Mutating a minibinder against a DUF59 domain-containing protein

The target was an archaeal DUF59 domain-containing protein.

Target sequence: MPMMTDLAEEVRKALAKLRNPVSNAPEIFLECDVVIEKMGENILHIILYARDPYSPKLLIYAEAAKRIASKTPGVAKVYVEVRNHFMAEQINLMLNG

Starting minibinder: MSKSFKKLEEFIYLFEENDDLDILAKLIRLFSFFIRKEIKMLKHKKKKLKKKKDDDDDDVEEIEETIKHVEDALEELKQILIYVEKIKDKN

All structures and binding changes described here came from computational prediction, and none was measured.

The first candidate was E10P, and honestly, its predicted binding looked like an improvement. Binder Glu10, in helix 1, had made a hydrogen bond to target Asn20 and a salt bridge to Lys57, but it also sat near the target's negatively charged Glu27. Proline instead rested against target Arg19, Pro21 and Glu27, while binder Leu14 reached target Ile68. Relief of the charge repulsion may have outweighed the lost polar bonds. E10P was carried forward.

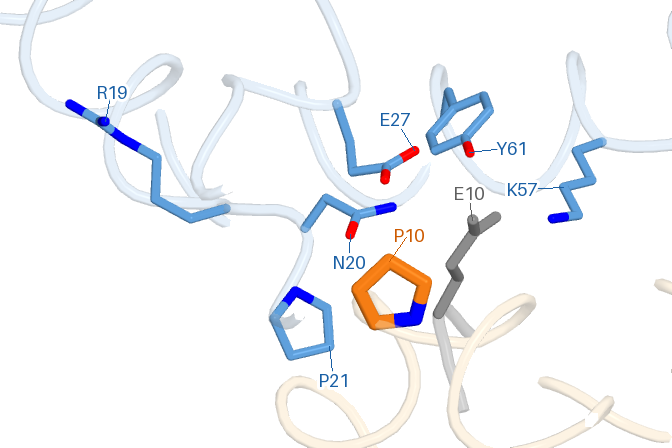
E10P near target Asn20, Glu27 and Lys57, with the old side chain in gray, the new one in orange and target residues in blue. The close-ups each come from a single predicted structure, whose polar contacts are dashed; the text follows the consensus of the predictions, so the two can differ.

Next to the best design so far, the M41K/T66S variant was predicted to bind about equally well. Binder position 41, in helix 2, had no lasting contact with the target as either residue. In helix 3, serine only grazed target Tyr54, where threonine had sat snugly, so that methyl group apparently mattered little. Neither mutation was kept.

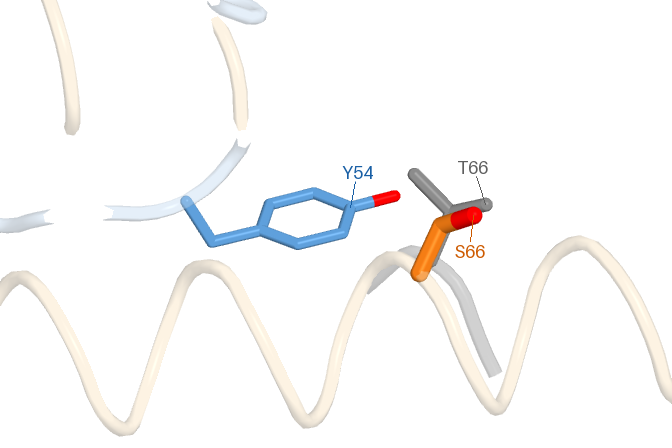
T66S beside target Tyr54.

Then came F15K/A73R, which sharply diminished modelled binding. Binder Phe15 had lain against target Glu63 and Arg67, and lysine held on to neither. Arginine at binder position 73 pressed against target Tyr54 and Pro56, which alanine had only brushed, and the binder shifted on the target. Losing the ring, adding bulk to helix 3, or both could have been responsible. The pair was dropped.

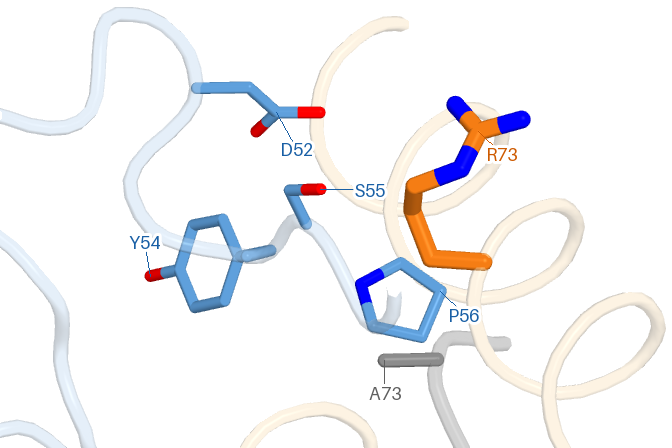
A73R with target Asp52, Tyr54, Ser55 and Pro56.

As a result of F31M, predicted affinity decreased. Binder Phe31, in helix 2, had occupied a hydrophobic patch formed by target Leu59, Met87, Ile91 and Met94. Methionine kept most of those partners but lost Met94. A broad, rigid ring probably filled the patch better than a flexible chain, and Phe31 stayed.

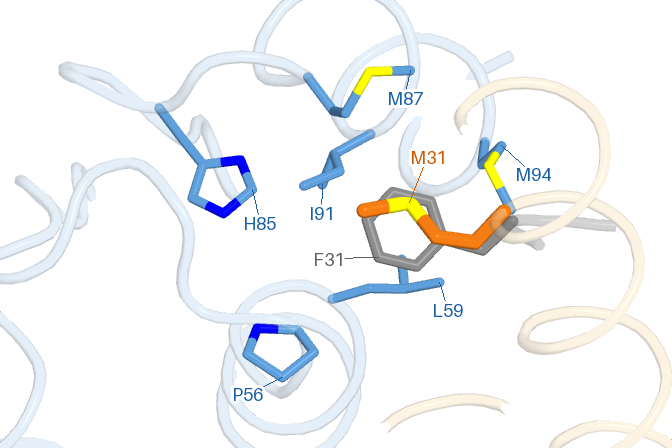
F31M among target Leu59, Met87, Ile91 and Met94.

When K6S/E9V went into the binder, computed affinity held about level. Ser6, in the loop before helix 1, skimmed target Pro21 and Val22, and binder Val9 met target Ile60. Meanwhile, binder Phe11 traded Ile60 for target Glu27, Ile28 and Tyr61. The contacts seemed to be rearranged without a net gain, and the mutations were left behind.

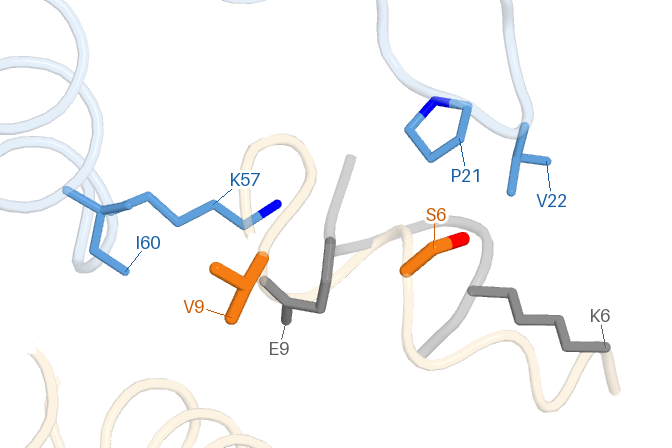
K6S/E9V with target Pro21, Val22, Lys57 and Ile60.

The F15K/L27W mutant looked like a step backward in the predictions. Binder Lys15 again gave up the phenylalanine's contacts with target Glu63 and Arg67. In helix 2, Trp27 reached target Leu59, Met94 and Leu95, whereas leucine had touched Glu63. The added hydrophobic contact may have failed to make up for losing Phe15, though neither mutation was tested alone. Both were discarded.

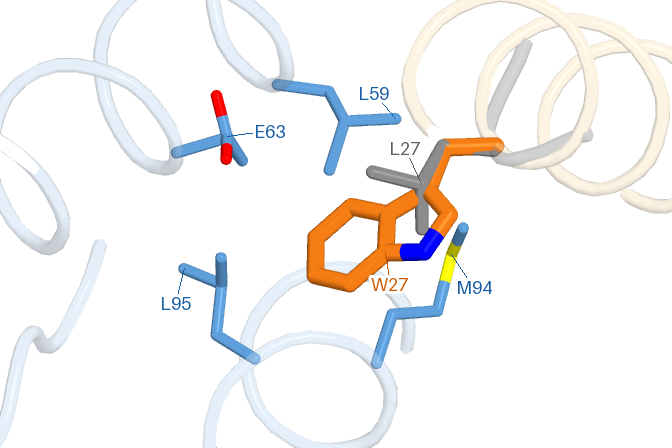
L27W with target Leu59, Glu63, Met94 and Leu95.

Compared with the best design so far, L27W/H69F was predicted to bind far worse. Binder Trp27 again left target Glu63, this time for Leu59, Ile91 and Met94. In helix 3, Phe69 lost the histidine's contact with target Tyr54 and scarcely reached Asp52. The binder moved, and its Phe15 came away from target Arg67. The larger side chains may have disturbed how the helices sat together, and neither was kept.

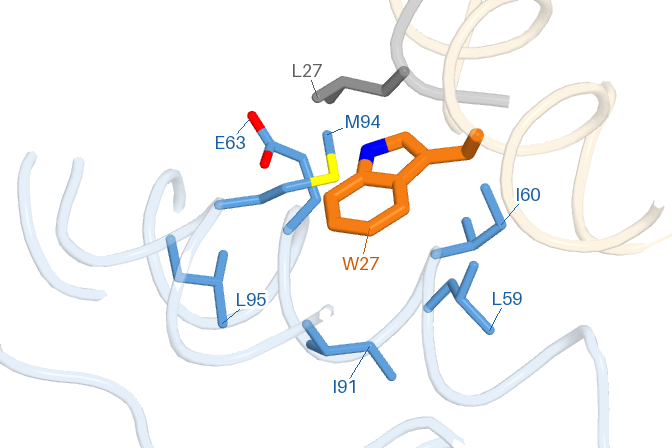
L27W with target Leu59, Glu63, Ile91 and Met94.

The next candidate was L77Y, and expected binding was greatly diminished by it. Binder Leu77, in helix 3, had rested on target Pro56. Tyrosine kept that contact and hydrogen-bonded to the backbone of target Pro56 and Leu59, but binder Pro10, Tyr13 and Leu24 lost contacts elsewhere. Making room for the ring probably cost more than the new bonds returned. Leu77 stayed.

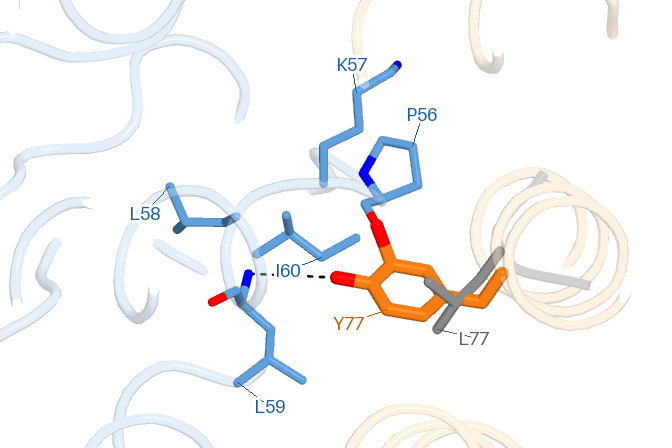
L77Y beside the target stretch from Pro56 to Ile60.

With I28L/I35L, both in helix 2, predicted affinity decreased steeply. Binder position 28 lost target Ile60 and only brushed Pro56, while position 35 kept target Phe86 but exchanged Met87 for Tyr54. Leucine and isoleucine are the same size but branch differently, so shape was the likely problem at one or both sites. The isoleucines were retained.

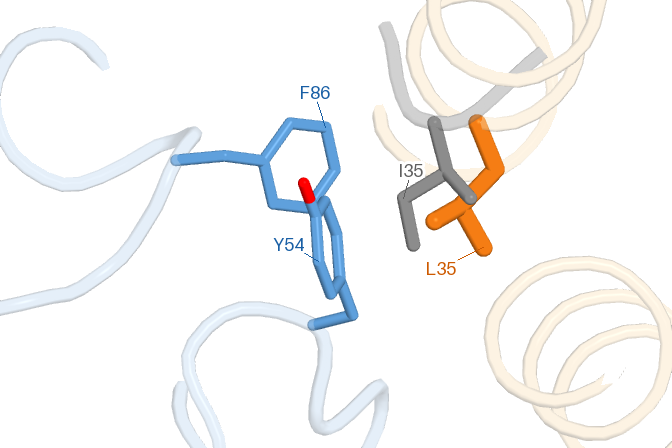
I35L near target Tyr54 and Phe86, with the old binder laid onto the new pose.

When N18L/L27K was put into the binder, modelled affinity rose. Binder Asn18, in helix 1, had made no stable contact, whereas leucine lay against target Arg67 and Lys71, whose long side chains offer nonpolar surface. Binder Lys27 formed a salt bridge with target Glu63 and touched Met94, despite the nearby positive charge of Arg67. Either mutation could have driven the gain, and both were carried forward with E10P.

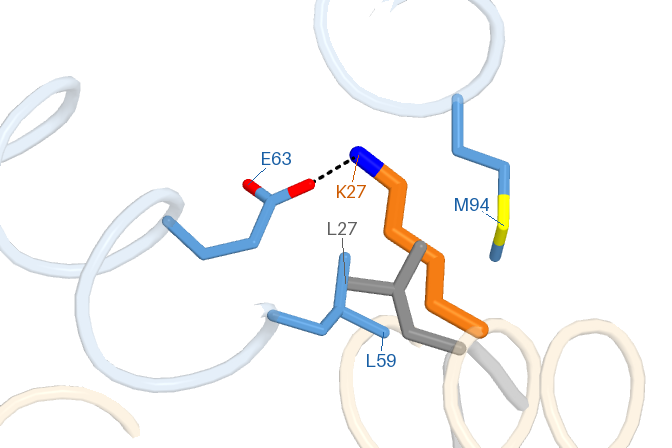
L27K with target Leu59, Glu63 and Met94.

Honestly, the L14Y/F31Y mutant looked like a big step backward in predicted binding. Binder Leu14 had nestled against target Ala64 and Ile68, and tyrosine lost both. Binder Tyr31 kept the phenylalanine's hydrophobic partners and added a hydrogen bond to the backbone of target Ser55. That made position 14 the likelier culprit, although a hydroxyl in the greasy patch around position 31 could also have carried a cost. Neither was adopted.

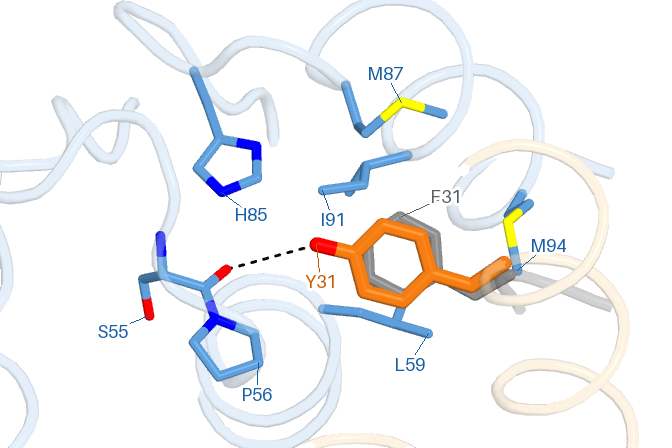
F31Y with target Ser55, Leu59, Met87, Ile91 and Met94.

Against the best design so far, E38A/L77R was predicted to bind far worse. Binder Glu38 had contacted target Phe86 and Met87, and binder Leu77 had covered target Pro56. The mutant could not be placed reliably on the target, so there were no new contacts to explain the result. Putting a bulky charge at a nonpolar contact was one plausible cause. The pair was dropped.

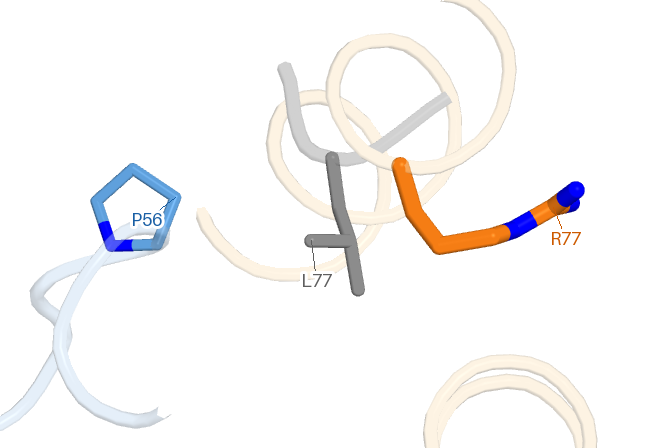
L77R with target Pro56.

E9P was examined next, and it diminished computed binding. Binder Glu9 had only grazed target Pro21, and proline made no persistent contact. Farther away, binder Ile28 lost target Ile60 and binder Thr66 gained target Tyr54. These small changes did not clearly explain the decline. Glu9 stayed.

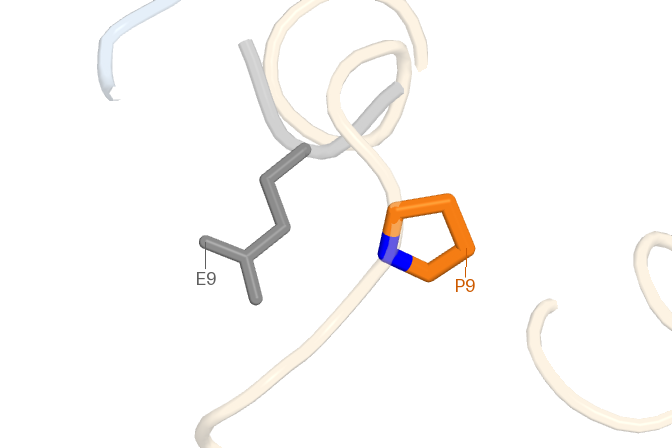
E9P, with the old binder laid onto the new pose and no target residue close enough to draw.

As a result of F11Y/D20E, predicted affinity increased. Binder Tyr11 kept the ring's contacts with target Leu18, Ile28, Tyr61 and Ala64 and added hydrogen bonds to the backbone of Leu18 and Ile28. Binder Glu20, in helix 2, preserved the aspartate's salt bridge to target Arg67, and binder Lys7 gained one to target Glu31. A hydroxyl finding backbone partners was the most apparent explanation, but the mutations were not separated. Both were carried forward.

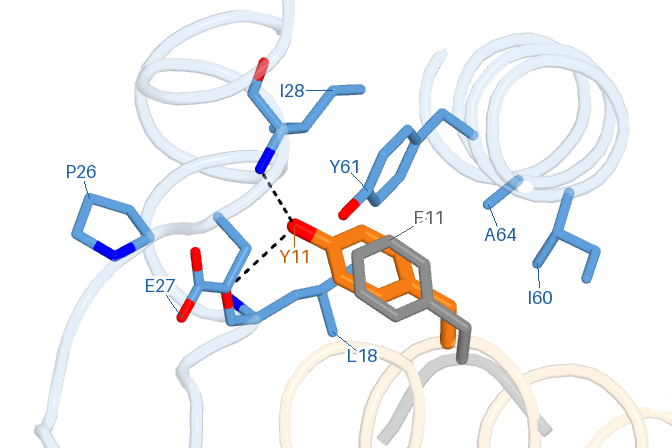
F11Y among target Leu18, Ile28, Tyr61 and Ala64.

When K7A went into the binder, expected affinity held roughly steady. Alanine at this loop position still touched target Glu27 but could not keep the salt bridge to Glu31. The bridge between binder Glu76 and target Lys57 also disappeared. Such charge pairs may have been worth little because water competes for them. K7A was not kept.

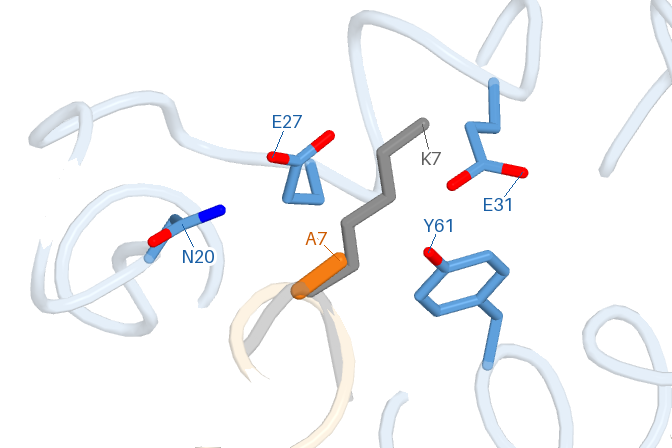
K7A with target Asn20, Glu27, Glu31 and Tyr61.

The F34M mutant looked like a wash in the predictions. Binder Phe34, in helix 2, had leaned on target Gln90, and methionine did the same while also reaching Met94. Unlike position 31, this site did not seem to need a ring. With nothing gained, Phe34 stayed.

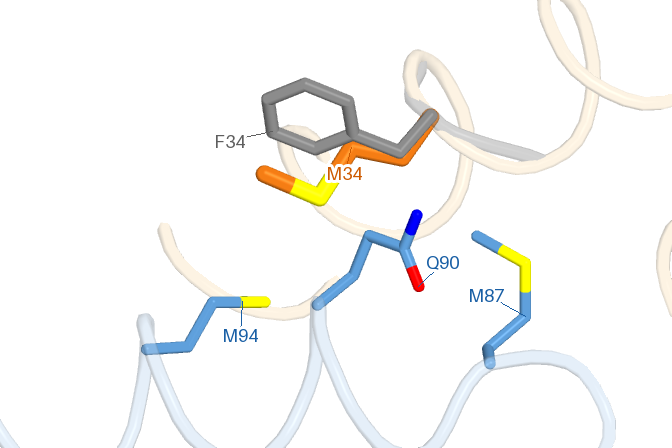
F34M with target Met87, Gln90 and Met94.

Next to the best design so far, K7A/A73S was modelled as binding about equally well. Binder Ala7 again lost the salt bridge to target Glu31, while binder Ser73 hydrogen-bonded to the backbone of target Tyr54. Since K7A alone had been neutral, the small serine appeared to be tolerated without adding much. Neither mutation was carried forward.

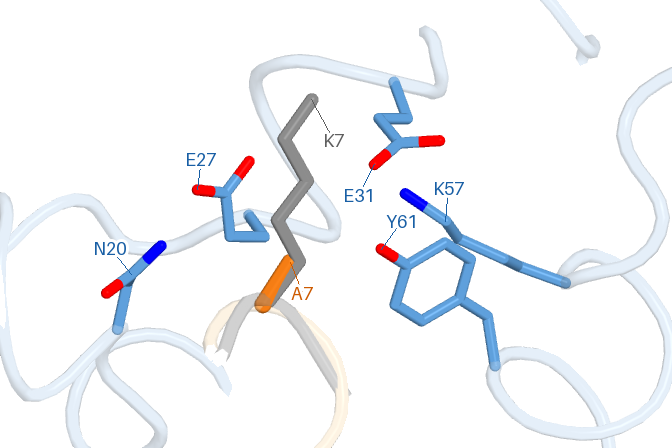
K7A with target Glu27, Glu31 and Lys57.

Then came L30A/E76D, which left predicted binding essentially unaffected. Binder Ala30 kept only a trace of the leucine's contact with target Met94. In helix 3, the shorter Asp76 still touched target Pro56 but no longer paired with Lys57. Both lost interactions seemed dispensable, and the best design so far stood unchanged.

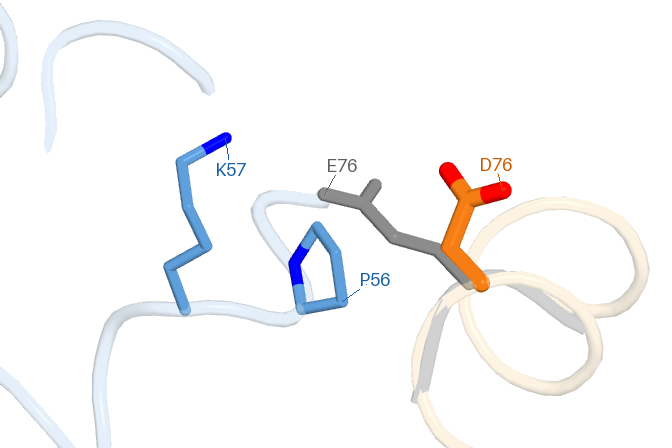
E76D beside target Pro56 and Lys57.

As a result of P10L/L14W, computed affinity fell sharply. Binder Leu10 lost the proline's contacts with target Leu18 and Arg19 and merely skimmed Pro21. Binder Trp14 reached target Leu18, Tyr61 and Ala64 and hydrogen-bonded to the Arg19 backbone, but gave up Ile68. Binder Leu8 also came off target Lys57 and Ile60, suggesting that the larger residues had unsettled helix 1. Both mutations were discarded.

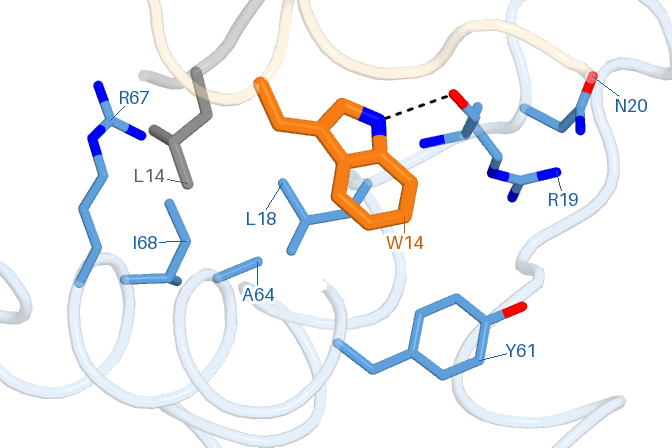
L14W with target Leu18, Arg19, Tyr61, Ala64 and Ile68.

The best design overall carried E10P/F11Y/N18L/D20E/L27K. It was predicted to bind far better than the starting design, with a confidently modelled interface.

Final sequence: MSKSFKKLEPYIYLFEELDELDILAKKIRLFSFFIRKEIKMLKHKKKKLKKKKDDDDDDVEEIEETIKHVEDALEELKQILIYVEKIKDKN

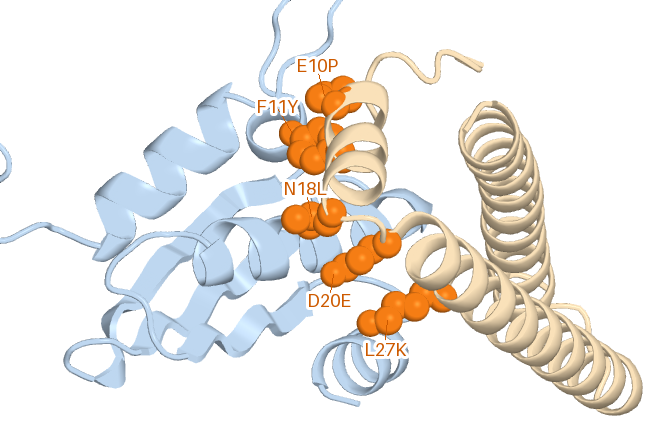
The final complex, with the target in pale blue, the binder in pale orange and the side chains that differ from the start as orange spheres.

Along binder helix 1, the predictions favored proline at 10 over an acid near target Glu27, and tyrosine at 11, within reach of the backbone of target Leu18 and Ile28. They also favored binder Leu14 against target Ala64 and Ile68, and binder Phe15 and Leu18 along target Glu63, Arg67 and Lys71. In helix 2, they favored an acid at 20 facing target Arg67, lysine at 27 facing target Glu63, phenylalanine at 31 in the hydrophobic patch, and isoleucines at 28 and 35. In helix 3, the preferred set was His69, a small residue at 73 and Leu77, over target Tyr54 and Pro56. Of these preferences, only those at 10, 31 and 77 rested on single mutations.

Binder positions 6, 7, 30, 34, 41, 66 and 76 tolerated the substitutions tried. The predictions argued against proline at 9, removing the rings at 15 or 31, and adding bulky side chains at 14, 27, 73 or 77, although much of that evidence came from paired mutations. New hydrogen bonds and salt bridges accompanied better predicted binding only when the surrounding hydrophobic fit was largely preserved.